Mutating a nanobody against a Bacillales phosphate acyltransferase

The target is a phosphate acyltransferase from Bacillales, possibly a single domain of it: MSDLFTTIKGQVTGKNVRIVLPEGTDERTVGAAARLKKENIVTPILLGNKGEVEAVAKEIGVSVEGIAIHEPATDPLFDELVAAFVERRKG

The starting nanobody, numbered sequentially like the target, is: QVQLQESGGGLVQAGDSLRLSCAASGRIFSNYIMGWFRQAPGKEREFVAASFGGTRYADSVKGRFTISRNNAKNTVYLQMNSLKPEDTAVYYCVAEGVIITPDGTPEVIDDYWGQGTQVTVSS

Predicted complex (target, then binder):
């Protein structure tokens, strides 16, 4: 797994979209989000505790300024995405 | 290209525990919904658990099963406690890549399934 940024860029190049990154306290995830935002490729949304996400960003030397950070337990977007995932695969 | 490989299935007795693993080859783990589905003989496939930051469980396994993931290992787990004969099934690991279009609608961009691992719970 060499580069989460490259993977996401390949998935969404040419689209005006948001992408949810659910492991917001993972260094690779925070790094990818920062780069996606900086290069304006897609709008990242990080799921995780805000203080912890920001601490990871500081540790690896990147900025998450302007990146939405949502708490998974209370985020309606999480509920919507997972419910659709389940519904698509019944049967 | 992504491939999912389940492991950890087997034959156990009611009340026992098992831990299933699903290893992903490729770059899907951090931004994909990961989950487990199962299919018993003669029955339709049913949802078991999902992980996407938070977790969700089918009512039939809530309190007994726990999904977790290890991003560094590109692996998702299903810890199955207090197993019952009704849990006997082939368990499938699933990965879904999803984006949100400008109008706010989720769109599936990737959908991957493992080959399955058999779990048999005898009384």

All structures and binding outcomes here are computational predictions, and none has been measured.

The first round introduces Ile99Phe/Asp111Ser into CDR3, where Ile99 packs against target Val17 and Asp111 forms a salt bridge with target Arg89. Following these mutations, the complex is predicted to be less stable. Phe99 adds contact with target Lys15, but neutral Ser111 cannot maintain the salt bridge, a plausible cost.

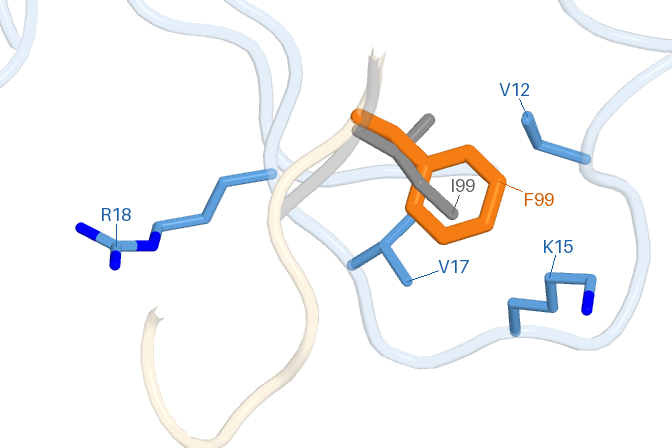
Ile99Phe beside target Lys15 and Val17, with the old side chain gray, the new one orange and target residues blue. These views use one predicted model apiece and draw its polar contacts as dashes; only those that persist from model to model count as bonds in the text.

The second round applies Ile28Thr/Ile33Met/Glu96Phe/Ile100Ala to the starting design. Ile28 grazes the target, Ile33 contacts its Leu81 and Phe85, Glu96 pairs with its Arg88 and Arg89, and Ile100 lies against its Arg18 and Leu77. Owing to these mutations, the modelled complex weakens. The pose shifts, Phe96 forfeits the salt bridges, and Ala100 keeps its backbone hydrogen bond but misses target Leu77; any of these could contribute.

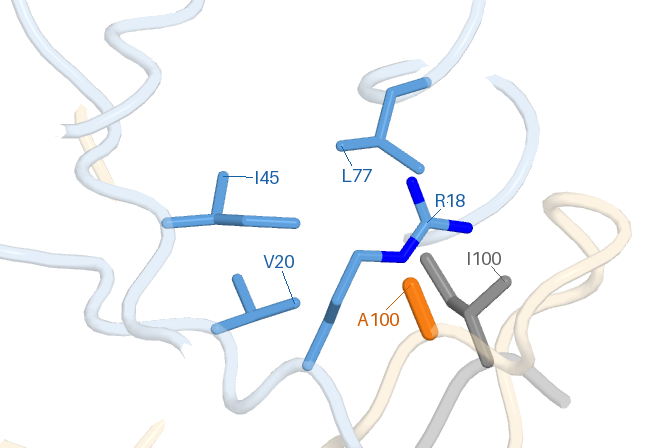
Ile100Ala near target Arg18 and Leu77.

Next comes Ser30Thr/Gly53Arg/Val94Leu/Glu107Met. Ser30 and Gly53 skim target Pro22, Val94 packs against target Phe85 and Arg89, and Glu107 has no consistent partner. The predicted consequence for complex formation is a large loss. No reliable pose emerges, so crowding by the long Arg53 is only a conjecture.

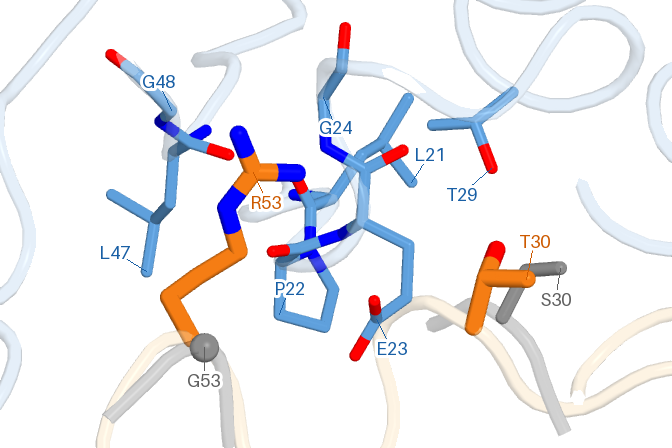
Gly53Arg and Ser30Thr laid onto the earlier pose, near target Pro22, Glu23 and Leu47.

The fourth round makes Gly54Leu in CDR2, where glycine scarcely reaches target Pro72 and Phe78. With this mutation, the binder is expected to hold the target more firmly. Leucine packs against both residues, probably burying hydrophobic surface that glycine leaves uncovered. This variant becomes the baseline.

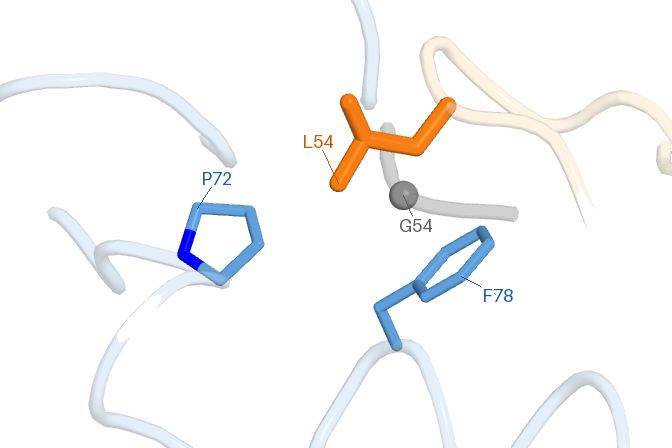
Gly54Leu beside target Pro72 and Phe78.

Ile33Met/Phe52Gly/Leu54Gly/Glu96Phe follows. Ile33, Leu54 and Glu96 make the contacts already described, while Phe52 sits among target Val20, Pro22, Leu47, Phe78 and Leu81. Following these mutations, the computed complex is less stable. The binder adopts a different pose, with both glycines almost out of contact and the Glu96 salt bridges gone. Stripping CDR2 of its hydrophobic bulk is a likely contributor.

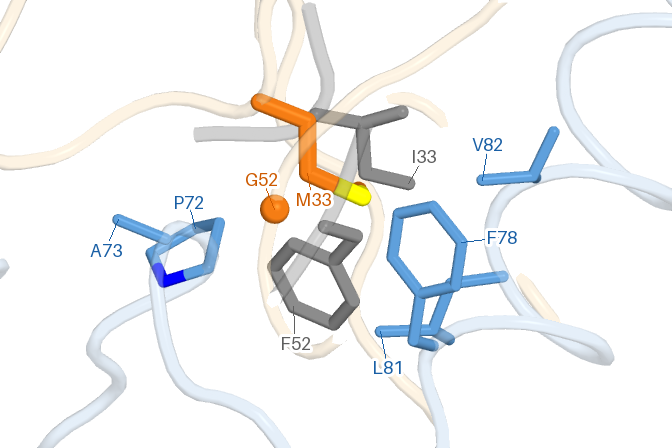
Phe52Gly and Ile33Met near target Phe78 and Leu81, with the old binder laid onto the new pose.

The sixth round tests Tyr32Leu in CDR1, where tyrosine only brushes target Gln11. Owing to this mutation, the complex is predicted to weaken. Leu32 makes little contact itself, but Phe29, Ile33 and Phe52 each lose a target partner, suggesting that tyrosine helps position other binder residues.

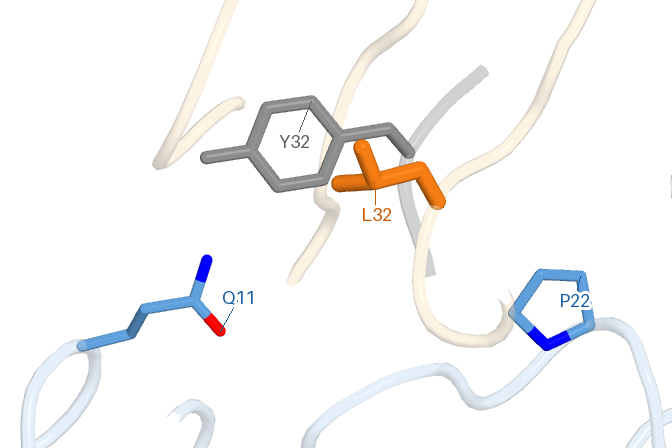
Tyr32Leu with target Gln11 and Pro22.

The seventh round combines Phe29Ser/Ile33Met/Leu54Gly/Asp111Met. Phe29 rests on target Asp3, Leu4 and Thr7, Ile33 on target Leu81 and Phe85, and Leu54 on target Pro72 and Phe78, while Asp111 pairs with target Arg89. The expected result is a loss of binding. Ser29 and Gly54 hardly reach the target, Met33 retains only its Leu81, and Met111 replaces a charge pair with packing. The cause cannot be isolated from this variant alone.

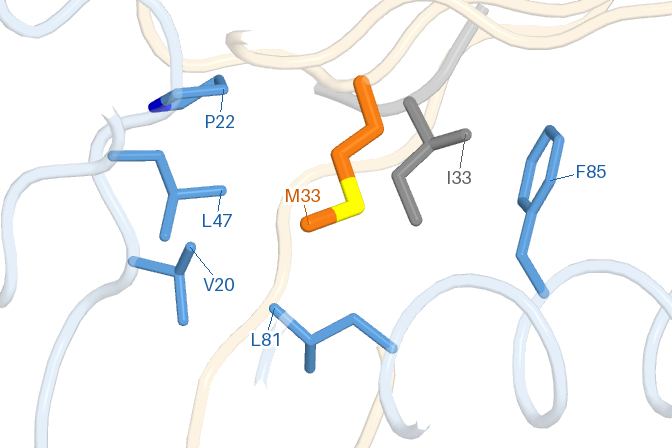
Ile33Met near target Leu81 and Phe85.

The eighth round applies only Phe29Ser/Ile33Met, replacing the same CDR1 contacts. With these mutations, the modelled binder holds the target more firmly, and the variant becomes the baseline. Ser29 makes little contact, while flexible Met33 spreads across target Leu81, Val82 and Phe85, although neither can be credited separately. The comparison attributes the previous round's loss to Leu54Gly, Asp111Met or both.

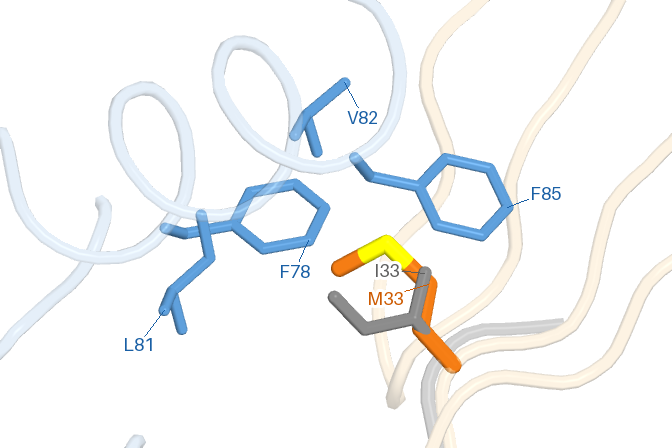
Ile33Met with target Leu81, Val82 and Phe85.

Gly26Val/Gly97Phe/Pro106Ile/Ile109Tyr comes next. Neither glycine has a steady partner, Pro106 grazes target Arg88, and Ile109 packs against target Gln11. Following these mutations, the predicted complex is more stable, and all four are carried forward. Phe97 packs against target Val12 and Ile19, and Ile106 against target Glu80 and Leu81. Tyr109 contacts target Val12 and hydrogen-bonds to the backbone of target Gln11, whereas Val26 finds no partner. Broader hydrophobic coverage by CDR3 probably explains the gain.

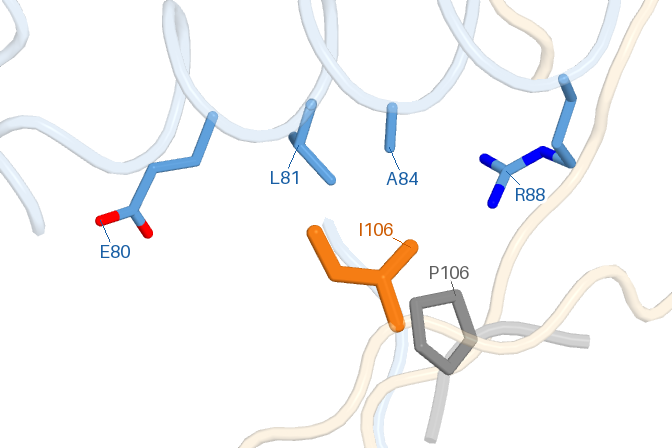
Pro106Ile beside target Glu80 and Leu81.

The tenth round makes Gly53Pro/Arg56Leu. Gly53 skims target Pro22 and Glu23, while Arg56 lies across target Phe78 and Val82 and forms a salt bridge with target Asp79. Owing to these mutations, the computed complex weakens greatly. The pose shifts, Pro53 meets target Pro72, and Leu56 keeps only target Val82. A stiffened loop and a missing charge pair may both matter.

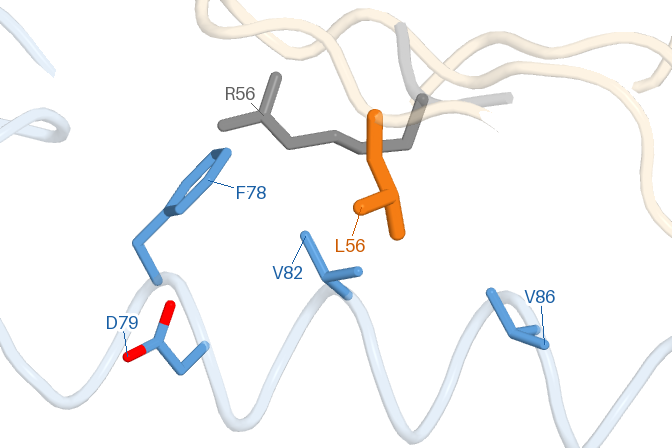
Arg56Leu near target Phe78, Asp79 and Val82.

In the eleventh round the mutations are Asn31Gln/Arg56Asn/Thr101Gln/Pro102Asn. Asn31 touches target Ile8 and hydrogen-bonds to target Gln11, and Arg56 pairs with target Asp79. Thr101 bonds through its backbone to target Arg18, which Pro102 brushes. The predicted effect on complex formation is a loss. Gln101 preserves the backbone bond and Asn102 reaches target Asn16, but Gln31 moves to target Leu4 and Asn56 lacks the salt bridge. The lost polar pairings are the likeliest explanation.

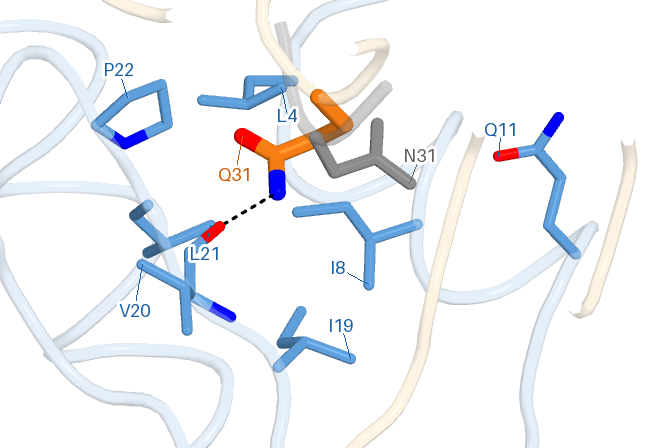
Asn31Gln near target Leu4, Ile8 and Gln11.

The twelfth round makes Tyr32Ser, replacing a side chain still in marginal contact with target Gln11. With this mutation, the binder is expected to hold the target less firmly. Ser32 has no steady partner, and Phe97 loses target Val12 and Ile19. As with Tyr32Leu, the effect seems indirect, consistent with the ring supporting nearby binder residues.

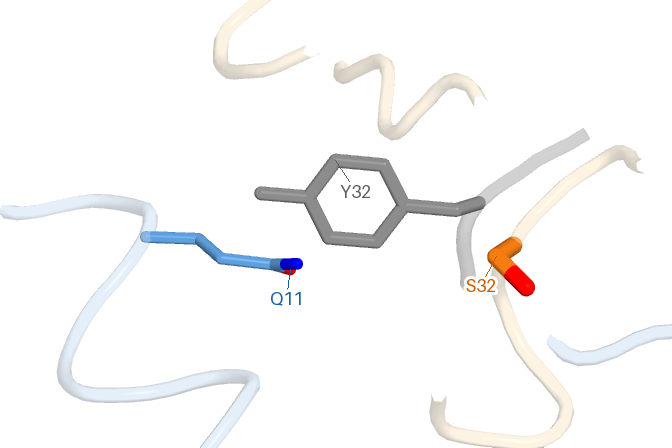
Tyr32Ser with target Gln11.

Ser29Leu/Leu54Ala/Arg56Ser/Gly104Leu follows. In the baseline, Ser29 hydrogen-bonds to target Gln11, Leu54 covers target Pro72 and Phe78, Arg56 pairs with target Asp79, and Gly104 grazes target Arg18. Following these mutations, the modelled complex is less stable. Leu29 trades the hydrogen bond for packing against target Leu4 and Thr7, and Leu104 adds little. Ala54 and Ser56 keep their packing partners, but their smaller surfaces and the absent salt bridge probably cost affinity.

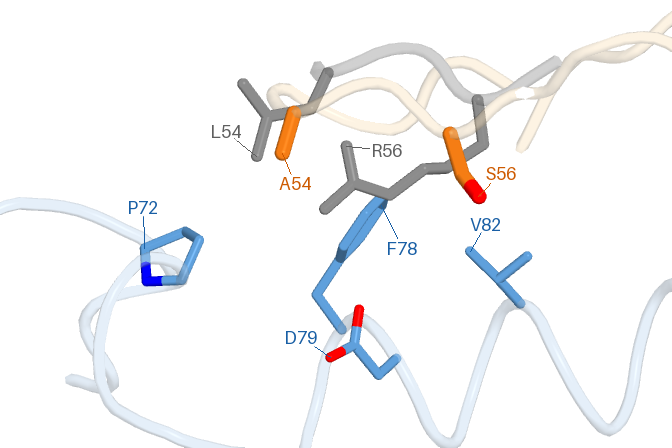
Arg56Ser and Leu54Ala near target Pro72, Phe78 and Asp79.

The fourteenth round applies Met33Ile/Phe52Gly/Gly97Phe's reversal, Phe97Gly, together with Ile106Pro. Met33 and Phe52 cover the hydrophobic patch around target Leu81, Phe97 contacts target Val12 and Ile19, and Ile106 meets target Glu80 and Leu81. Owing to these mutations, the complex is predicted to weaken sharply. Both glycines make little or no contact, Ile33 misses target Val82 and Phe85, and Pro106 loses target Glu80. Removing both aromatic rings probably leaves the interface poorly filled.

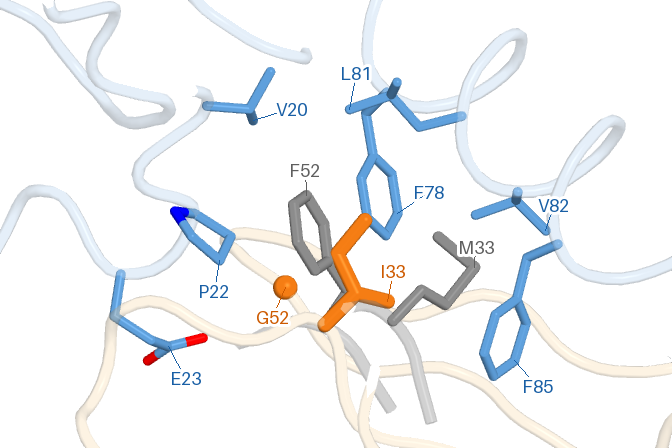
Phe52Gly and Met33Ile near target Val20, Pro22, Leu81 and Phe85.

The fifteenth round tests Gly53Tyr alone, where glycine lies just within reach of target Pro22 and Glu23. The computed consequence is a large loss of binding. Tyr53 packs against target Val20, Leu47, Pro72 and Phe78 and hydrogen-bonds to target Asp75, yet its neighbors Phe52 and Leu54 each lose a partner. Together with the arginine and proline variants, this suggests that the loop needs glycine's small size or flexibility.

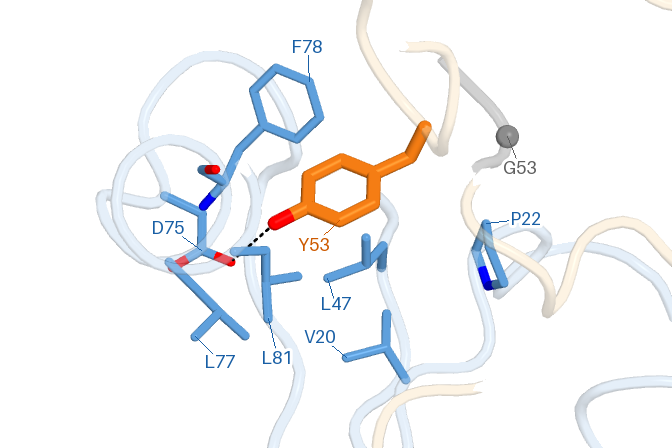
Gly53Tyr among target Val20, Leu47, Asp75 and Phe78.

The sixteenth round makes Ser30Tyr, where serine brushes target Leu4 and Pro22. With this mutation, the binder is predicted to hold the target less firmly. Tyr30 packs against target Pro22 and hydrogen-bonds to target Asp26 and Arg28, so the contacts do not explain the loss.

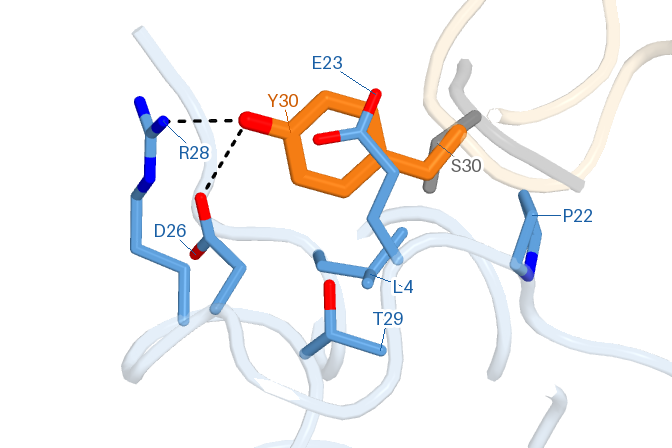
Ser30Tyr near target Pro22, Asp26 and Arg28.

The best design is the ninth-round baseline, carrying Gly26Val/Phe29Ser/Ile33Met/Gly54Leu/Gly97Phe/Pro106Ile/Ile109Tyr. It has a confidently modelled interface and is predicted to bind far better than the start. Its sequence is: QVQLQESGGGLVQAGDSLRLSCAASVRISSNYMMGWFRQAPGKEREFVAASFGLTRYADSVKGRFTISRNNAKNTVYLQMNSLKPEDTAVYYCVAEFVIITPDGTIEVYDDYWGQGTQVTVSS

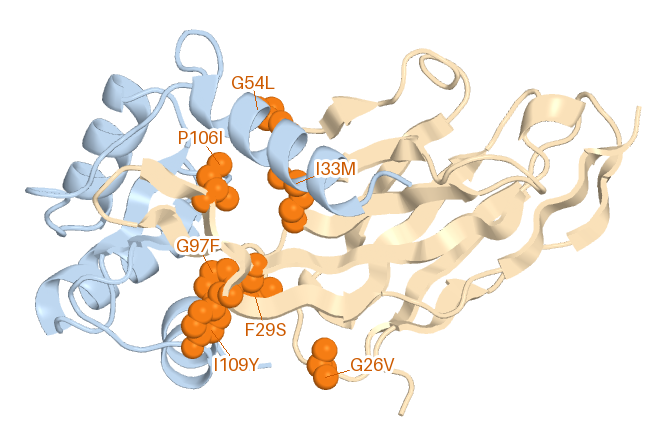
The final complex, with the target pale blue, the binder pale orange and side chains that differ from the start as orange spheres.

The predictions favor a binder that covers this target's hydrophobic surfaces with substantial nonpolar side chains. Met33, Phe52 and Leu54 cover the patch extending from target Val20 and Pro72 to Phe85, while Phe97 and Tyr109 meet target Val12 and Ile106 meets target Leu81. Of these, only Leu54 has its benefit isolated.

Around this packing, the predictions favor complementary charges, with Arg56 facing target Asp79 and Glu96 and Asp111 facing the basic pair of target Arg88 and Arg89, though these were only ever replaced alongside other residues. The favored design also has short polar side chains at 29 and 31 bonding to target Gln11, and backbone bonds from 100 and 101 to target Arg18. The changes to avoid are removing hydrophobic bulk or these charges, replacing Gly53, exchanging Tyr32 for a smaller residue, and placing tyrosine at 30, since added contacts alone do not ensure stronger predicted binding.